A surface that mixes exposed hydrophobic side chains with charged ones poses a double problem: a binder must cover the former while compensating the latter for any water it displaces. This site on a HAD-IB family hydrolase from Bacteroidota was such a surface, spread across helices, strands and loops. The effects reported here came from structure prediction, as did the structures, and real binding may differ.

Target sequence: MPQQIAFFDFDGTITTKDTLLELAKFHKGKAGYLKGMLLLLPSLMGLKLGLTGSREAKEKFLHYFFGGMHKQSFEDLCLKFTHKKLESLLRKEAMDKLNWHRQQDHEIVVVSASAKNWVAPFCQLHEWKYITTALEIKNDCISGNLSGENCNGAQKAIRIKEVFDIGLYEKIFAYGDSRGDKEMLALATDAFYRKF

Starting antibody Fv: VH: QVQLQQPGAELVKPGASVKLSCKASGYTFTNYFMNWVKQRPGQGLEWIGNILGSPIWTNYNEKFKRKATLTVDTSSSTAYMQLSSLTSDDSAVYYCVRFARGPTEFDYWGQGTLVTVSA VL: DIVMTQAAPSVSVTPGESVSISCRSSKSVVKILGYDFLYWFLQRPGQSPQLLIYRASNRASGVPDRFSGSGSGTAFTLRISRVEAEDVGVYYCLQRGYTSNTFGAGTKLELK

The two are predicted to dock like this:
Amino acid sequence: MPQQIAFFDFDGTITTKDTLLELAKFHKGKAGYLKGMLLLLPSLMGLKLGLTGSREAKEKFLHYFFGGMHKQSFEDLCLKFTHKKLESLLRKEAMDKLNWHRQQDHEIVVVSASAKNWVAPFCQLHEWKYITTALEIKNDCISGNLSGENCNGAQKAIRIKEVFDIGLYEKIFAYGDSRGDKEMLALATDAFYRKF
Amino acid sequence: QVQLQQPGAELVKPGASVKLSCKASGYTFTNYFMNWVKQRPGQGLEWIGNILGSPIWTNYNEKFKRKATLTVDTSSSTAYMQLSSLTSDDSAVYYCVRFARGPTEFDYWGQGTLVTVSA
Amino acid sequence: DIVMTQAAPSVSVTPGESVSISCRSSKSVVKILGYDFLYWFLQRPGQSPQLLIYRASNRASGVPDRFSGSGSGTAFTLRISRVEAEDVGVYYCLQRGYTSNTFGAGTKLELK
């Protein structure tokens, strides 16, 4: 049988919103989230103006909202978030397409800059493969830093090629919604930008 | 036609280990998790865990984390479960399963391997 | 972890009549796009389990329409109308969760 594979971005493609931001809201509540965003405003403006890197801004966000949490407490938070909030964030059309790929016996891989901690449980429920960002654990606590590279932009394509021999696939589908998906979309025989 | 082939029985001694096999055919083995389910005689079903063949990802029911070890051999499309430190509580039928995920899919169950732990 | 409870260990029914089998969970089961991840299986004597109902209310392919599932959240029911001899066996509910899957203890269906 000819092999076919589909790569899906998570945030903005499968979901209607950025799940890291939604996790922070879930954790701190609306008021705590707004306070954090105000304190992080210089970092966010630097990123938007191109003055700071996306990794630096993301690590400052992670440090503020989650830094110092014990790893088990963070995992429990992520599972509660996926259980209580994630359904309301899903795009029906994206889920329909994922189900279509499953019905076609295609390999399905979610490729996300979001962290394993809240992406993996969702993928494992649906028995989809995933490639995600990893968070650093220091003294059994979330440090706020990434472990390795942020799985975004060129890193998505690099990570895909490390795990899959894409030359073996007759068809390669890719679904993304932002500039961070450009290199992943470029790998595809059938690329879909903001399809949902 | 999806098939999951398991040996019928294993007789083992307390304290030993046993490695159960499940040979899959009729589908792309590495695209699907293989699940393992325990059923003691006259009792209900318990989910043990699952494994994906490429990349290798495993999930375990916490109850079985220190009892079971899941592995695969992707070249032969075979999943394995090793049970360690066997006791009489481990005497059961063990199924491998590919669960259905939607209306047009079937779940596929092996015939089960009866593990008997006795002196 | 989530606990699945089937309160009745067995039920007896006269052939041709209807029966309901209940399943309760200690927490709400996973819901995705309005569908609860709750499944019903039948294990006939000497056989492997067979999927009857997926996602609480959807019959699996090839399952007669006299089987139906209902419920949401923490309480679920499998209804079998016009019970036949081939329906004899043990019925299990299964929840599929983010970290583990959990079966109920089973409800044995017997004919009077």

Heavy and light chain residues carry the prefixes H: and L:, numbered sequentially along each chain, and target residues have no prefix. Initially, the heavy chain lay against D105, E107 and the stretch from Q124 to Y130, while the light chain covered the region around H83, E87 and L125. Each mutant was compared with the parent sequence, the best design at that point.

The combination of L:S28N, L:I32L and L:F37L was predicted to diminish binding greatly. L:I32 and L:F37 had both rested on L125, and L:S28 had grazed H83. Reshaping the cover over L125 may have been costly, but the mutant could not be placed reliably, leaving the cause uncertain.

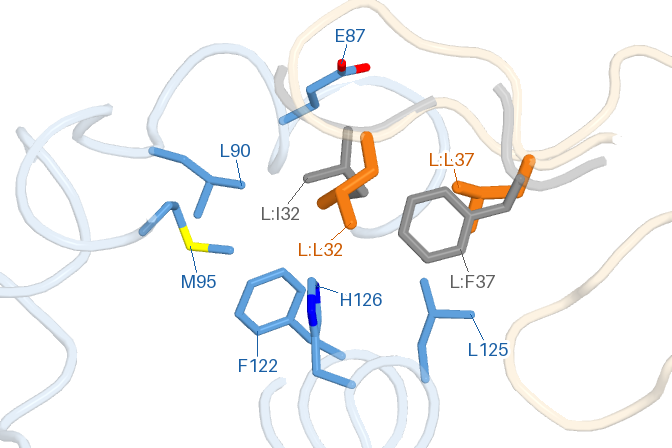
L:I32L and L:F37L near L125 and F122, with old side chains gray, new ones orange and target residues blue. Only one of the repeated predictions is pictured each time, with dashes for its possible hydrogen bonds; a bond that most other predictions lack is treated as absent in the text.

H:S54G was computed to be strongly favorable and entered the parent sequence. The serine's backbone hydrogen bond to K129 disappeared, as did the contact of H:P55 with that lysine. In exchange, H:W57 bonded to the Y130 backbone and reached V163, and H:N31 bonded to D105. Glycine allows backbone angles that other residues resist, and probably let the loop settle differently.

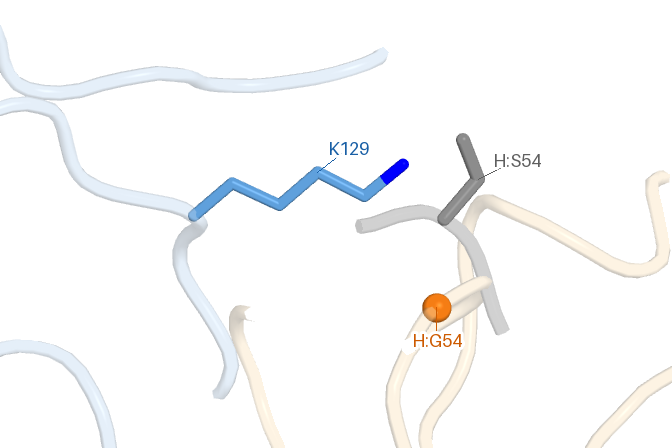
H:S54G beside target K129.

Together, L:K31R, L:R96K and L:T99D were expected to help, and all were retained. L:R31 remained at the fringe of E87, and L:D99 touched L79 as threonine had. L:K96 gave up the arginine's salt bridge with E127 and merely brushed L125, while H:I56 gained a backbone hydrogen bond to Y130. These contacts did not readily explain the gain, although they showed that this salt bridge was dispensable.

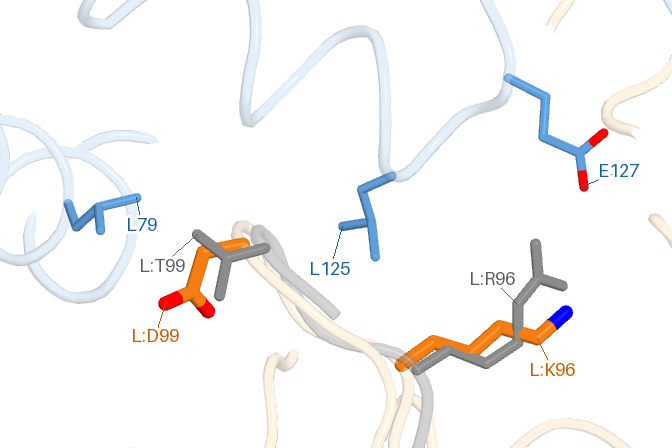
L:T99D and L:R96K with L79, L125 and E127.

A mutant carrying H:I56R, L:I32L and L:N101Y was expected to hurt badly. In the parent sequence, H:I56 lay against V163, L:I32 met L90 and H126, and L:N101 had no stable partner. Arginine would suit a valine neighbor poorly, and L:I32L had now appeared in another steep decline, but no trustworthy complex emerged to separate their effects.

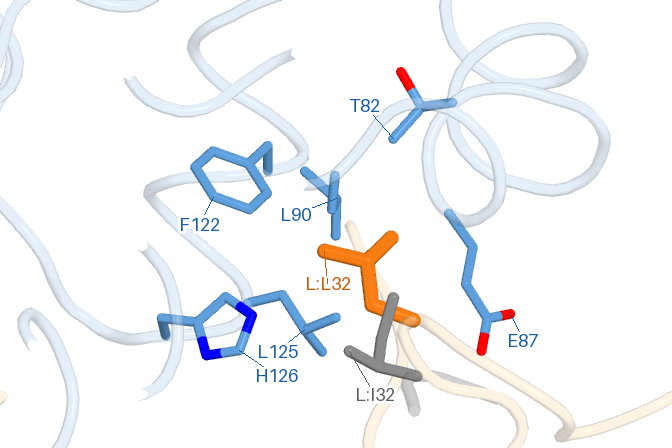
L:I32L near L90, L125 and H126.

H:N31T, H:L52Y and H:W57F were jointly computed to be very unfavorable. H:T31 kept its contact with E107 but lost the asparagine's hydrogen bonds to D105. The smaller H:F57, lacking the indole NH, stayed against K129 and Y130 but lost V163, F164 and the bond to the Y130 backbone. A new bond from H:Y52 to the E127 backbone apparently could not compensate.

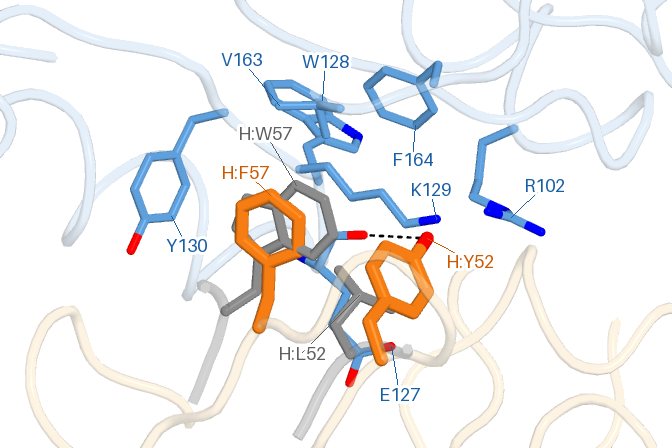
H:W57F and H:L52Y with E127, K129, Y130, V163 and F164.

Binding was predicted to diminish with H:Y32R, H:F33D and H:N59T. H:R32 formed a salt bridge with E127 and H:T59 a hydrogen bond with Q124. However, H:D33 replaced a ring lying against both residues with a carboxylate next to E127. Despite a backbone bond there, repulsion plausibly contributed, as did H:I56 losing Y130 and V163.

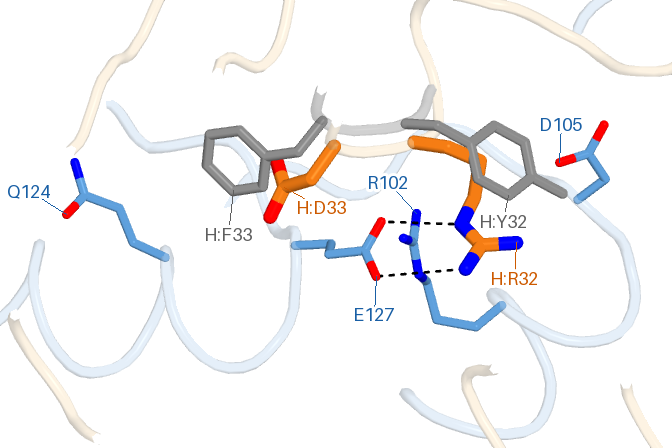
H:F33D and H:Y32R near D105, Q124 and E127.

On its own, H:N31Y was expected to hurt. The tyrosine spread over D105, H106 and E107 but lost the asparagine's hydrogen bonds to the side chain and backbone of D105. As with threonine at this position, the result suggested that surface contact was a poor substitute for a well-placed amide.

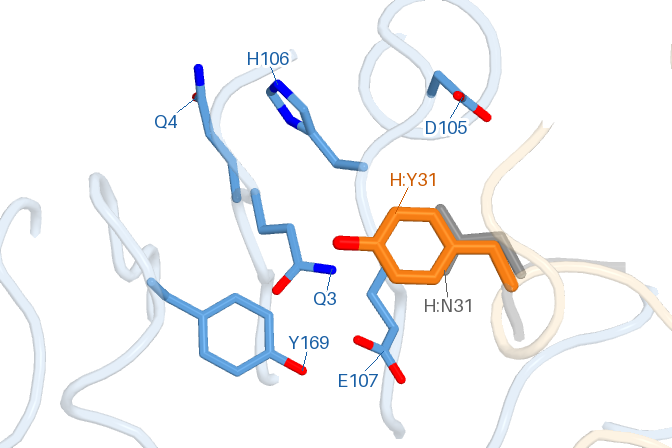
H:N31Y beside D105, H106 and E107.

The set H:T28N, H:N59P and L:Y98F was computed to be unfavorable. L:F98 preserved the tyrosine's packing, and H:P59 still touched Q124. H:N28, however, lost the threonine's hydrogen bond to D105, and H:N31 lost its bond to that residue's backbone. The heavy chain thus seemed the likelier source of the decline, though no mutation was isolated.

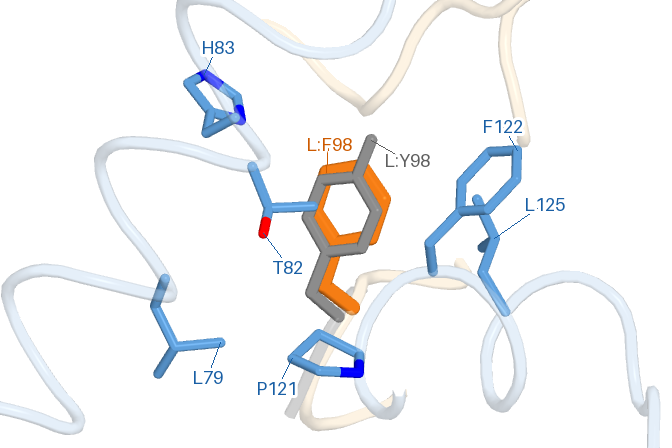
L:Y98F among T82, H83, P121, F122 and L125.

L:V30T was predicted to diminish binding sharply. The valine had only skimmed H83 and L125, and the threonine gained a backbone hydrogen bond to H83. Yet L:S28 lost its own bond to H83, L:I32 left L90, and H:I56 lost its bond to Y130. Replacing a methyl with a hydroxyl may have disturbed a loop that relied on valine for its shape.

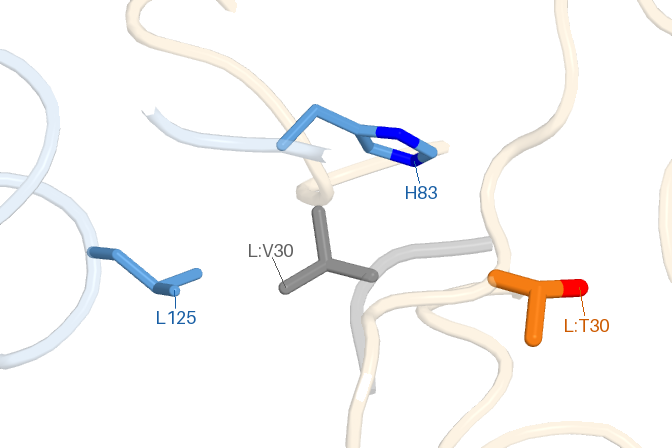
L:V30T near H83 and L125.

H:F33Y was expected to make little difference, and phenylalanine was kept. The ring still lay against E127, though no longer against Q124, so the added hydroxyl appeared tolerated without being useful.

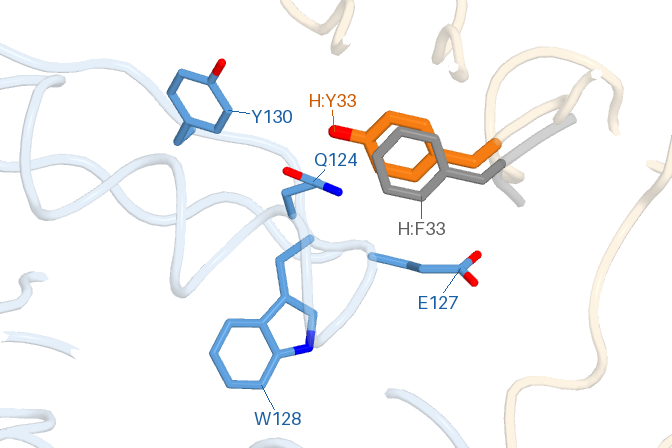
H:F33Y with Q124, E127 and W128.

Introducing H:T30S, H:L52R and L:R31D was computed to be highly unfavorable. H:T30 had bonded to K129 through its backbone, H:L52 had rested on that lysine, and L:R31 had been near E87. The mutations could have put like charges together at both K129 and E87, but this remained conjecture without a dependable modelled complex.

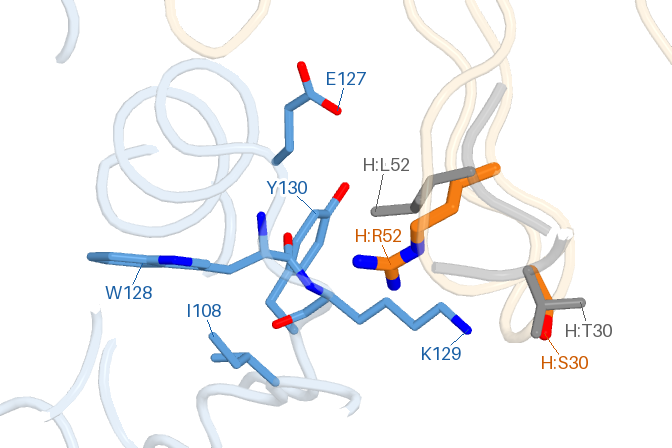
H:L52R and H:T30S, superimposed on the parent pose, near E127, W128 and K129.

The single mutation L:Y98N was predicted to diminish binding. Tyrosine had spanned T82, H83, P121, F122 and L125, whereas asparagine reached only P121. Although L:V30 and L:I32 gained contact with L125, this largely nonpolar patch seemed to need a broad ring, consistent with the packing that phenylalanine had preserved.

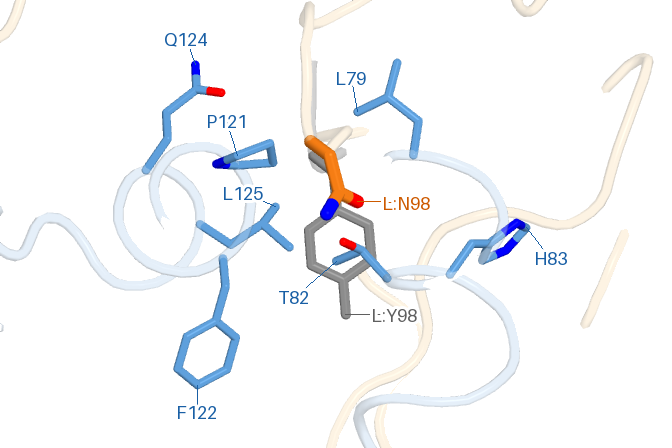
L:Y98N with T82, H83, P121, F122 and L125.

H:G102P, L:I32Y and L:N101Y were predicted to boost binding, and all joined the parent sequence. L:Y32 kept the isoleucine's contacts with L90 and H126, added L125, and hydrogen-bonded to H126. L:Y101 bonded to Q124, which asparagine had not steadily reached. H:P102 only grazed R102 but may have stiffened its loop. Credit could not be divided, although the earlier decline involving L:N101Y evidently did not rule out that mutation.

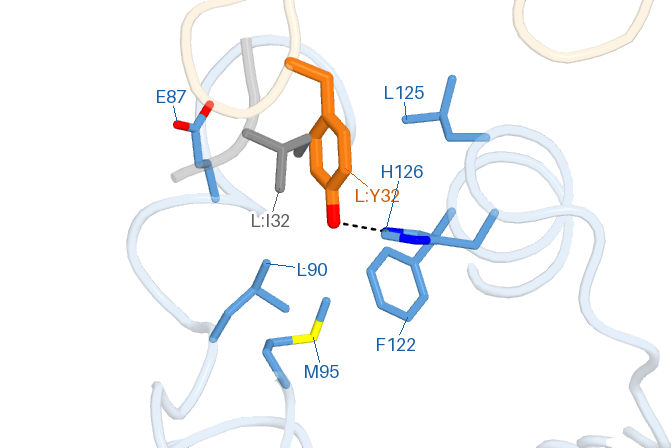
L:I32Y among L90, L125 and H126.

With H:N50F, H:L52T and H:N59Q, the change was expected to hurt severely. H:F50 made fuller contact with Q124, but H:Q59 lost the asparagine's hydrogen bond to it. The shorter H:T52 lost the leucine's hold on W128 and K129, and H:W57 no longer bonded to Y130, suggesting that the loop had shifted.

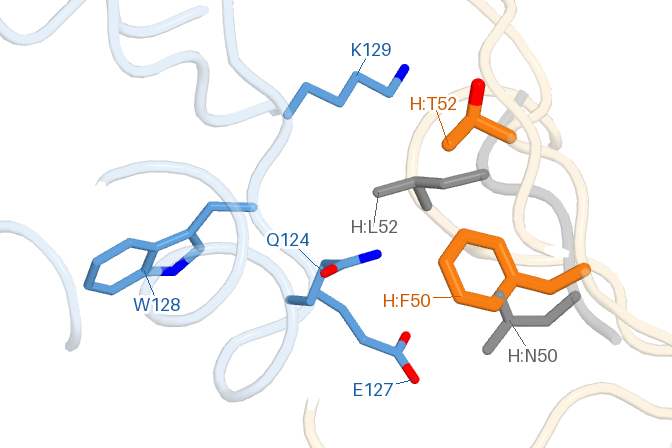
H:L52T and H:N50F near Q124, W128 and K129.

The mutations H:F33L, H:L52Q and L:G34L were computed to be markedly unfavorable. H:L33 retained E127 but lost Q124, H:Q52 retained K129 but lost W128, and L:L34 found no partner where glycine had brushed E87. H:I56 and H:W57 both left V163, so eroded hydrophobic packing was a plausible cause.

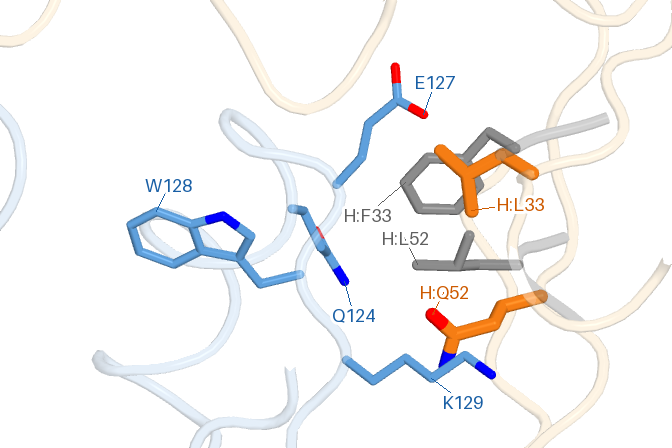
H:L52Q and H:F33L with Q124, E127, W128 and K129.

A large drop in binding was predicted for H:Y32W, H:F33L and L:F37S. H:W32 lost the tyrosine's hydrogen bond to D105, H:L33 again lost Q124, and L:S37 appeared too small to reach L125 as phenylalanine had. New backbone bonds from H:G53 and H:G54 to K129 came with the loss of H:W57's contact with K129 and its bond to Y130.

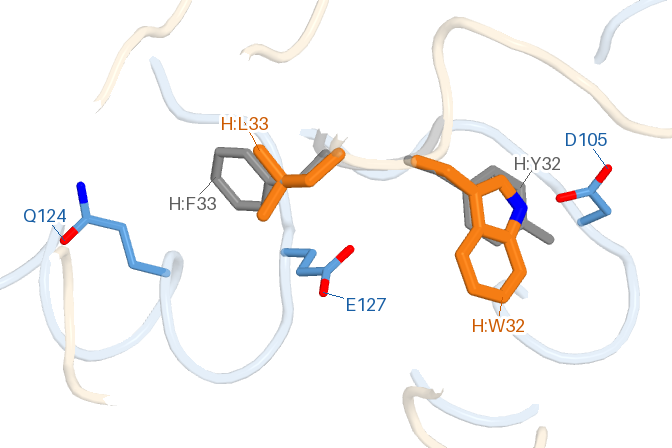
H:F33L and H:Y32W near D105, Q124 and E127.

The best design carried H:S54G, H:G102P, L:K31R, L:I32Y, L:R96K, L:T99D and L:N101Y. It had a confidently modelled interface and was predicted to bind far better than the starting Fv.

Final sequence: VH: QVQLQQPGAELVKPGASVKLSCKASGYTFTNYFMNWVKQRPGQGLEWIGNILGGPIWTNYNEKFKRKATLTVDTSSSTAYMQLSSLTSDDSAVYYCVRFARPPTEFDYWGQGTLVTVSA VL: DIVMTQAAPSVSVTPGESVSISCRSSKSVVRYLGYDFLYWFLQRPGQSPQLLIYRASNRASGVPDRFSGSGSGTAFTLRISRVEAEDVGVYYCLQKGYDSYTFGAGTKLELK

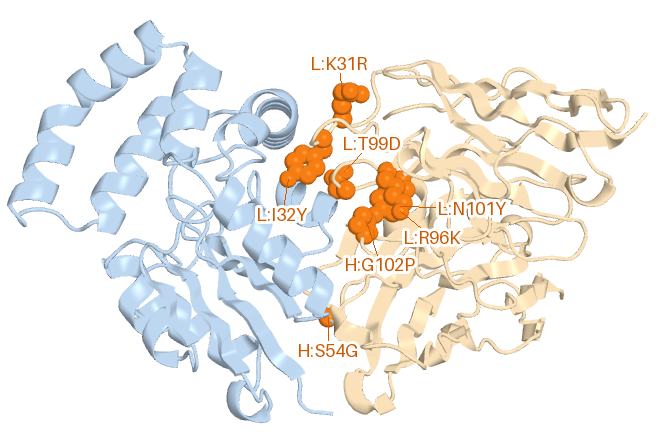
The final complex, with the target pale blue, the binder pale orange and side chains that differ from the start as orange spheres.

Overall, the predictions favored aromatic cover over L125 and its neighbors, supplied by L:Y98, L:F37 and L:Y32, together with H:L52 against W128 and K129, and H:I56 and H:W57 toward Y130, V163 and F164. The polar positions were best served by neutral hydrogen-bonding groups: H:T28, H:N31 and H:Y32 at D105, and H:N59 and L:Y101 at Q124. E127 accepted phenylalanine or tyrosine at H:33 and kept its salt bridge with H:R101. The clearest single-mutation evidence favored glycine at H:54, asparagine at H:31, valine at L:30 and a ring at L:98. Less directly, the predictions argued against shrinking the hydrophobic anchors, placing like charges beside E127 or K129, and gaining a hydrogen bond at the expense of the surrounding packing.